Client: The target is a pentapeptide repeat-containing protein from Lactococcus.

Target sequence: MIKLPNIVIENSNLSFMDMENIVFTNAQLNNTGFQASTLAGAHFLLANLNGADFGGADLTKANLAGAKLINADLTGADLTGANLFGADLFGAHLIGADLTDAKLTDAVFTDSILKGTILDGTDLTKNL

Starting binder: DDEELLEKIEKILEKLKGSKNKEAYQQFIKFLFDQFRKAAEEKQKVRKEAGEGGSEEAKKKLERIKKKKKNLKEILEKVAELLEKLQ

Modelled complex:
Amino acid sequence: MIKLPNIVIENSNLSFMDMENIVFTNAQLNNTGFQASTLAGAHFLLANLNGADFGGADLTKANLAGAKLINADLTGADLTGANLFGADLFGAHLIGADLTDAKLTDAVFTDSILKGTILDGTDLTKNL
Amino acid sequence: DDEELLEKIEKILEKLKGSKNKEAYQQFIKFLFDQFRKAAEEKQKVRKEAGEGGSEEAKKKLERIKKKKKNLKEILEKVAELLEKLQ
């Protein structure tokens, strides 16, 4: 298991990588590319992911609680069962993302783009 | 070639042991991720050149790349442990 809490690797390209269960707790990852990477079960608790590109990434059961995802691109990402409690998704692009069974309590979706987003079993559907 | 690269990486890791320079660790981690990305790109190229089914030569190249990625992942884990102990 790779554990990189508090790491500063912003503006990097980590696309198309197998990073299952990687620990990026409180990491600085702004503007980092994760396109089509396998991040199932990854730990992004309190991470700075502003402007990160997760297009087509596997984020199933990832812990994104409290993460900053402002203007992040999550287009087509698989967030099934992910923990987004308190995450800041202001302006995020979630077109075609799968948030089935994700925990969205206290997450901020202001100005986000949710066209085609799957929200089954989320806290959001329970409050709508 | 892959063995030569990994030997150079291990020598850099030995020089980092005992260092308190967090920026040197972070630069090395970025370098390791870059090598990981290059290996992933190499894998994609081999699959495209081989086309459907793959040749025996392509299968050997893919296995070499898989071993390289495994070795890089193990080294990245070691470096991450060393950096965590600096905290």

Consultant: All structures and binding effects discussed here come from computer prediction, not from laboratory measurement.

Client: What does I29M/F33R do to the binder?

Consultant: In its second helix, I29 rests on target L4, and F33 on target L4, I9, L14 and M17. Predicted binding is reduced, and no reliable bound arrangement emerges. Putting a charge among those greasy side chains is probably costly, though I29M may contribute.

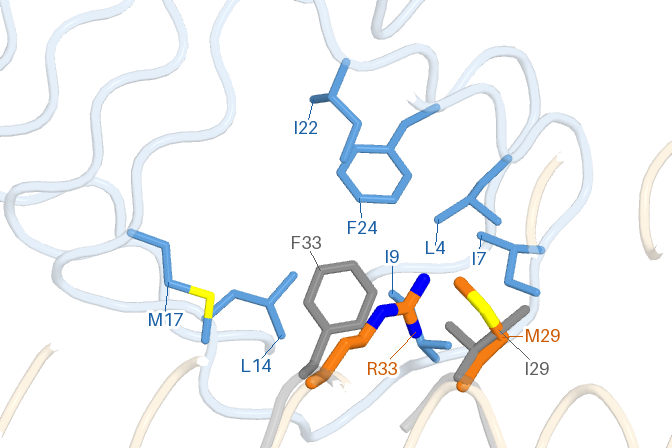
I29M/F33R overlaid on the parent's pose near target L4, I9, L14 and M17, with old side chains gray, new ones orange and target residues blue. Dashes in these pictures mark polar contacts in a single prediction; a bond that most other predictions lack is treated as absent in the text.

Client: How about K30E/F33L?

Consultant: Binder K30 lies against target I9, beside F33's hydrophobic patch. Predicted affinity falls, leaving the docking uncertain. Leucine may cover too little of the patch, or the charge reversal may hurt.

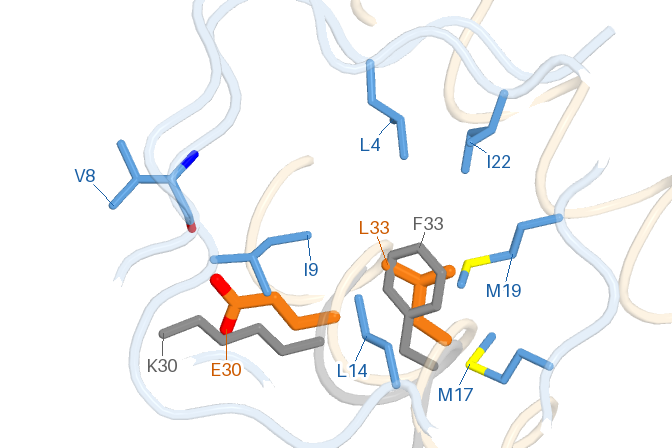
K30E/F33L with target L4, I9, L14 and M17.

Client: And F33W/E84I?

Consultant: F33 covers that same patch, while E84, in the binder's third helix, only grazes target K3. The pair is expected to reduce affinity, and the model cannot place it convincingly. Tryptophan could be too bulky, although the loss of an acid near target K3 might also matter.

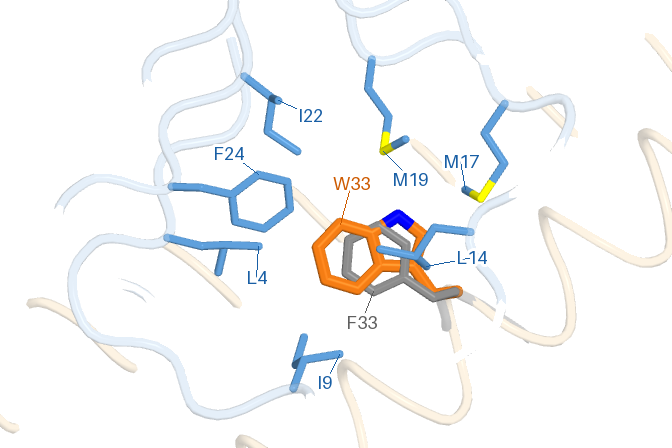
F33W with target L4, I9, L14 and M17.

Client: What happens with F36P/L76A?

Consultant: Binder F36 leans on target M17, and binder L76 on target I2. Predicted binding is reduced, with no dependable complex to inspect. Proline likely disrupts the second helix, and alanine offers target I2 little surface.

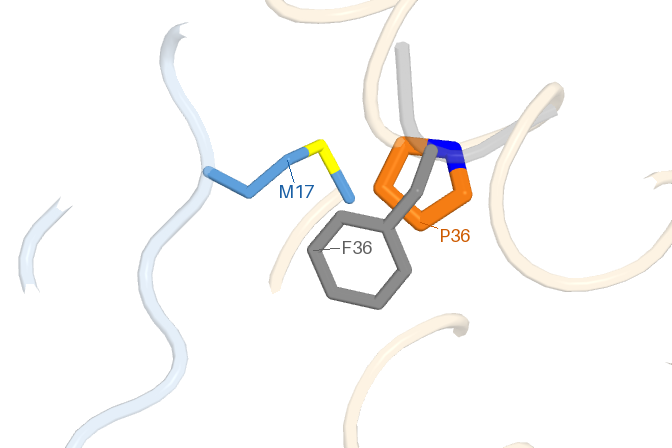
F36P beside target M17.

Client: What about R37I/E84D?

Consultant: R37, on the second helix, lies across target N13 and M17; E84 skims target K3. Here predicted affinity falls and the binder's placement is doubtful. Isoleucine cannot hydrogen bond through its side chain, which may suit the polar target N13 poorly, but the two swaps cannot be separated.

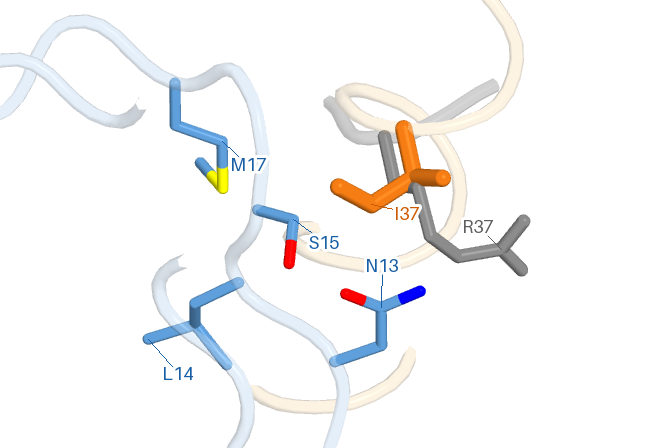
R37I with target N13, L14, S15 and M17.

Client: And R37Y/K73P?

Consultant: Besides R37's contacts with target N13 and M17, this involves binder K73, which touches target I2. The combination is expected to reduce affinity and gives no trustworthy pose. Proline inside the third helix is a plausible cause, as is crowding by tyrosine.

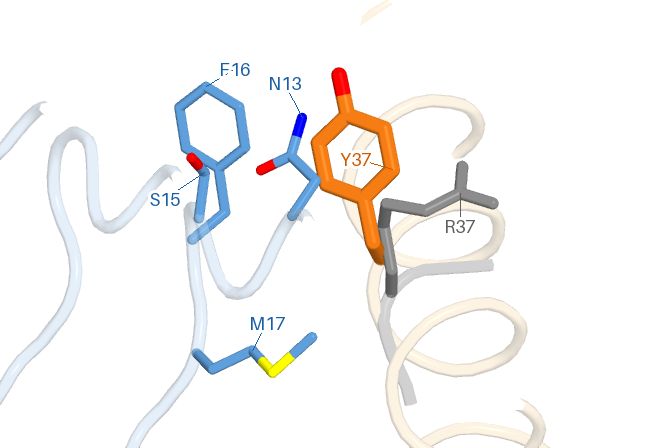
R37Y with target N13, S15, F16 and M17.

Client: How does K30E/K73E fare?

Consultant: These binder lysines meet target I9 and I2, respectively. Predicted binding is reduced, again without a settled arrangement. Target E10 and D18 are acidic, so two added negative charges may be repelled.

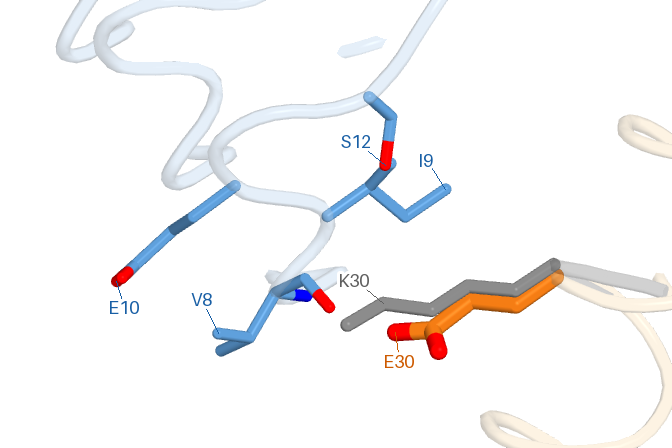
K30E with target V8, I9, E10 and S12.

Client: What comes of Q26E/L83F?

Consultant: Q26, on the second helix, touches target I7 and hydrogen bonds to the backbone of target V8. L83, on the third, just reaches target I7. Predicted binding is improved, and this becomes the parent sequence.

E26 keeps Q26's contacts and also packs against target V8, while F83 settles onto target I7. Binder E84 now contacts target K3, and binder Q87 hydrogen bonds to target N6 and the P5 backbone, although binder E77 loses target M1. The larger ring plausibly helps seat the binder's end, but either swap could be responsible.

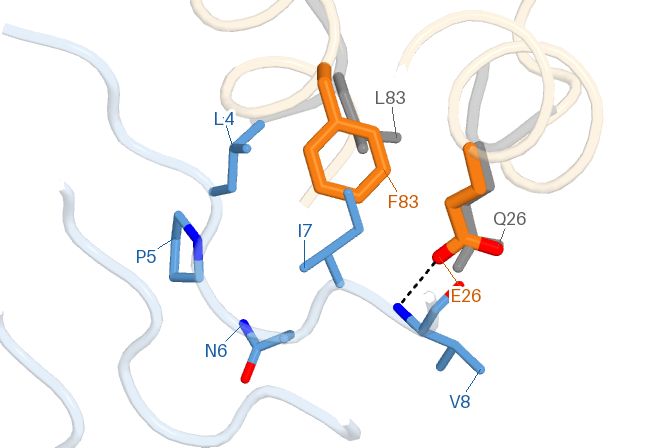
Q26E/L83F with target P5, N6, I7 and V8.

Client: From there, what does F33M/G54P do?

Consultant: Binder F33 now touches target L4, I9, L14, M17 and I22; G54 sits in a binder loop with no consistent target contact. Predicted affinity falls. M33 retains only target L14 and M17, and a new hydrogen bond from binder R37 to the target N13 backbone apparently fails to compensate. Methionine probably fills the patch less well than a flat ring, though P54, still without steady contact, could affect the fold.

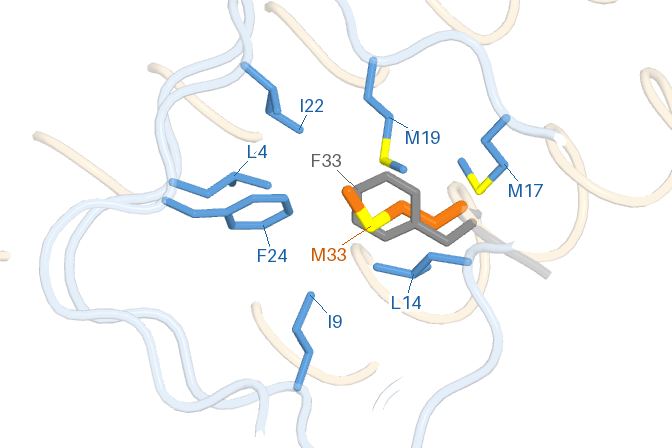
F33M with target L4, I9, L14, M17 and I22.

Client: And K30F/F33H?

Consultant: Binder K30 rests on target I9, and F33 on its hydrophobic cluster. Predicted binding is sharply reduced, with no credible docking. Histidine keeps a ring but is smaller and more polar, likely a poor match there; phenylalanine at binder position 30 also gives up a positive charge near target E10.

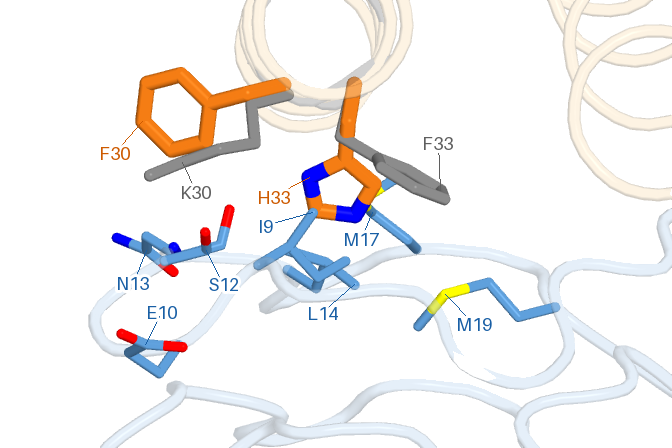
K30F/F33H overlaid on the parent's pose near target I9, E10, L14 and M17.

Client: What about R37S/A40G?

Consultant: Binder R37 lies on target N13 and M17, and A40, a helical turn along, brushes target F16. This step is expected to enhance affinity, so both swaps enter the parent sequence.

S37 packs on target N13 and hydrogen bonds to the backbones of target N13 and S15; G40 still only brushes target F16. Binder K30 gains a hydrogen bond to the target E10 backbone and contact with target S12, and binder F33 reaches target F24, while binder Q87 loses packing on target N6. Smaller side chains may let the helix approach more closely, with serine's hydroxyl reaching backbone groups that isoleucine or tyrosine could not engage.

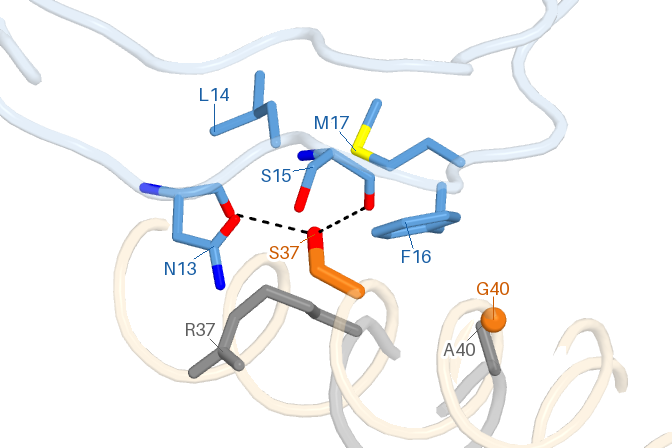
R37S/A40G with target N13, S15, F16 and M17.

Client: How about E41H/L76Q?

Consultant: Binder E41 sits against target F16, and binder L76 now lightly touches target I2 and M19. Predicted affinity falls steeply. Yet H41 still meets target F16 and Q76 packs on target I2, while binder D34 loses a hydrogen bond to target N13. Those contacts hardly explain so large a drop; a polar glutamine may be unwelcome in hydrophobic surroundings.

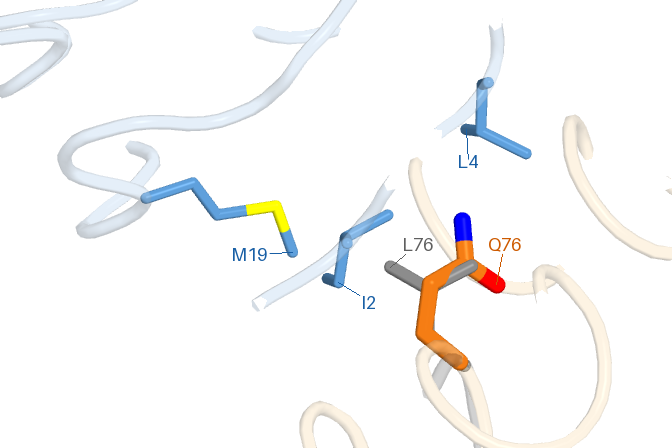
L76Q with target I2, L4 and M19.

Client: And E26S/F33E?

Consultant: Binder E26 holds target I7 and V8, and F33 spans target L4, I9, L14, M17, I22 and F24. The swaps are expected to reduce affinity greatly, and no firm pose remains. Burying an acid in that cluster is the likeliest problem, while serine may be too short to preserve E26's contacts.

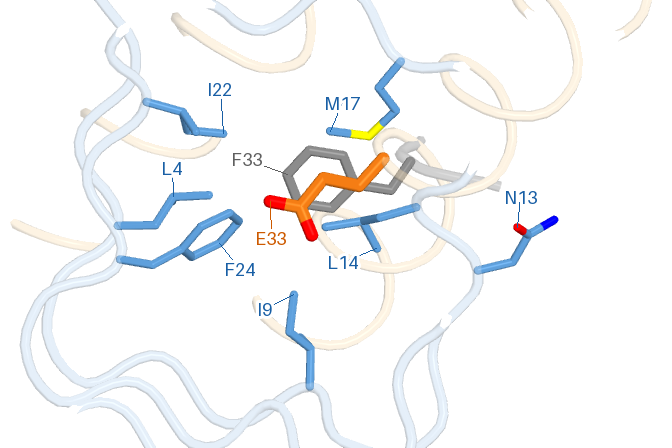
F33E overlaid on the parent's pose near target L4, I9, L14, M17, I22 and F24.

Client: What does F36N/Q44H do?

Consultant: On the second helix, F36 contacts target M17 and M19, and Q44 contacts target F16. Predicted affinity rises, making this the parent sequence.

N36 keeps only target M17, and H44 stays on target F16. Binder K69 trades a salt bridge with target D18 for a hydrogen bond to the target F16 backbone. Histidine's ring may suit that phenylalanine, but the contacts do not clearly explain the gain. A ring at binder position 36 seems dispensable, which fits the idea that proline harmed the helix there.

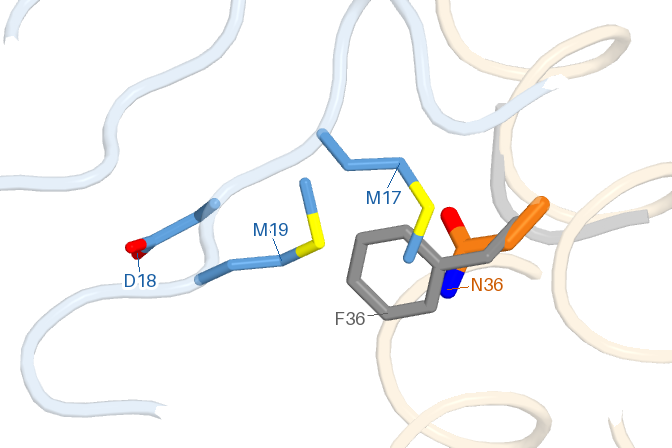
F36N with target M17, D18 and M19.

Client: And D34E/K73M?

Consultant: Both make only glancing contacts, binder D34 with target N13 and binder K73 with target I2 and D18. Predicted binding is essentially unchanged, so the parent sequence stays. E34 packs on target N13, M73 grazes target I2, M17 and D18, and binder F33 adds target M19, but binder K30 loses its hydrogen bond to the target E10 backbone. Gains and losses may cancel.

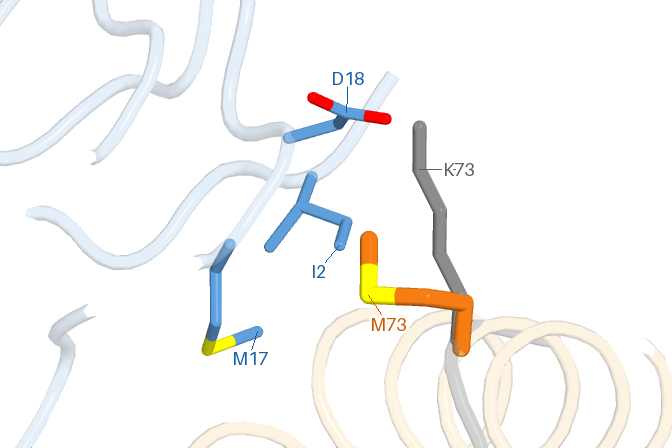
K73M with target I2, M17 and D18.

Client: What about E23K/K30R?

Consultant: Binder E23 has no lasting target contact; binder K30 hydrogen bonds to the target E10 backbone and touches target S12. Predicted affinity stays about level, and neither swap is kept. R30 preserves that bond, packs on target I9, forms a salt bridge with target E10 and hydrogen bonds to target S12, while K23 makes no steady contact. The extra polar contacts may merely replace interactions with water.

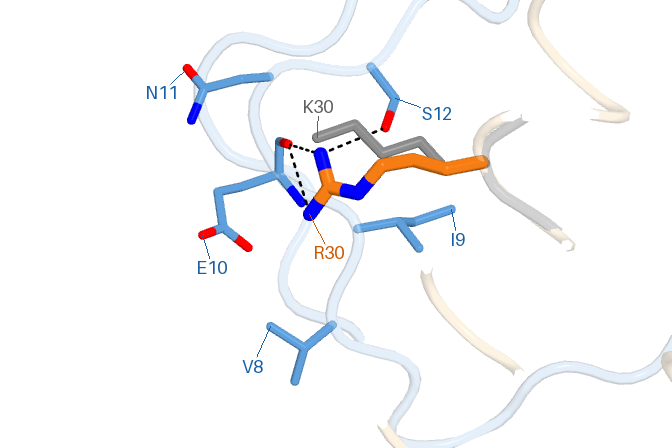
K30R with target I9, E10 and S12.

Client: Which design comes out best overall?

Consultant: The one carrying Q26E/F36N/R37S/A40G/Q44H/L83F. Its predicted binding is greatly improved over the start, and its interface is modelled with confidence.

Its sequence is: DDEELLEKIEKILEKLKGSKNKEAYEQFIKFLFDQNSKAGEEKHKVRKEAGEGGSEEAKKKLERIKKKKKNLKEILEKVAELFEKLQ

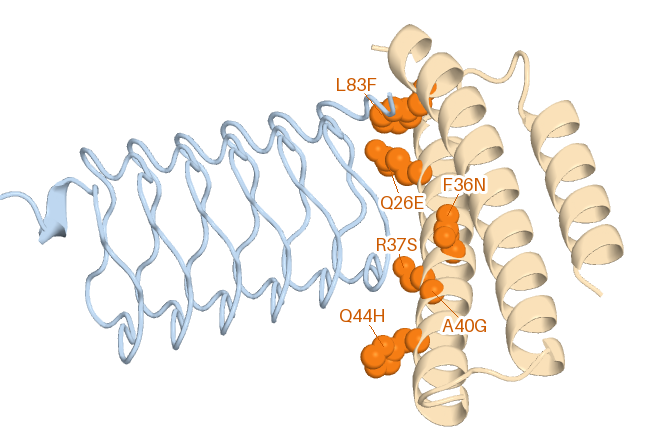
The final complex, with the target pale blue, the binder pale orange and side chains that differ from the start as orange spheres.

Client: So what does this target want from a binder?

Consultant: The predictions favor two helices laid against the loops at the target's N-terminal end. Central is binder F33, covering target L4, I9, L14, M17, I22 and F24; every variant replacing it has lower predicted affinity, though each carries another swap too. Hydrophobic binder residues I29, L76, A80 and F83 add coverage of target I2, L4 and I7.

Around that core, the predictions favor polar side chains that reach the target's backbone: binder E26 to target V8, K30 or arginine to target E10, a small S37 to target N13 and S15, K69 to target F16, and Q87 to target P5. Binder E41 and H44 lie against target F16, and N36 suffices beside target M17.

With the caution that all swaps come in pairs, the predictions argue against prolines within the helices, charge or polarity at binder position 33, a small or polar residue at 76, bulky hydrophobic groups at 37, and acids at 30 and 73.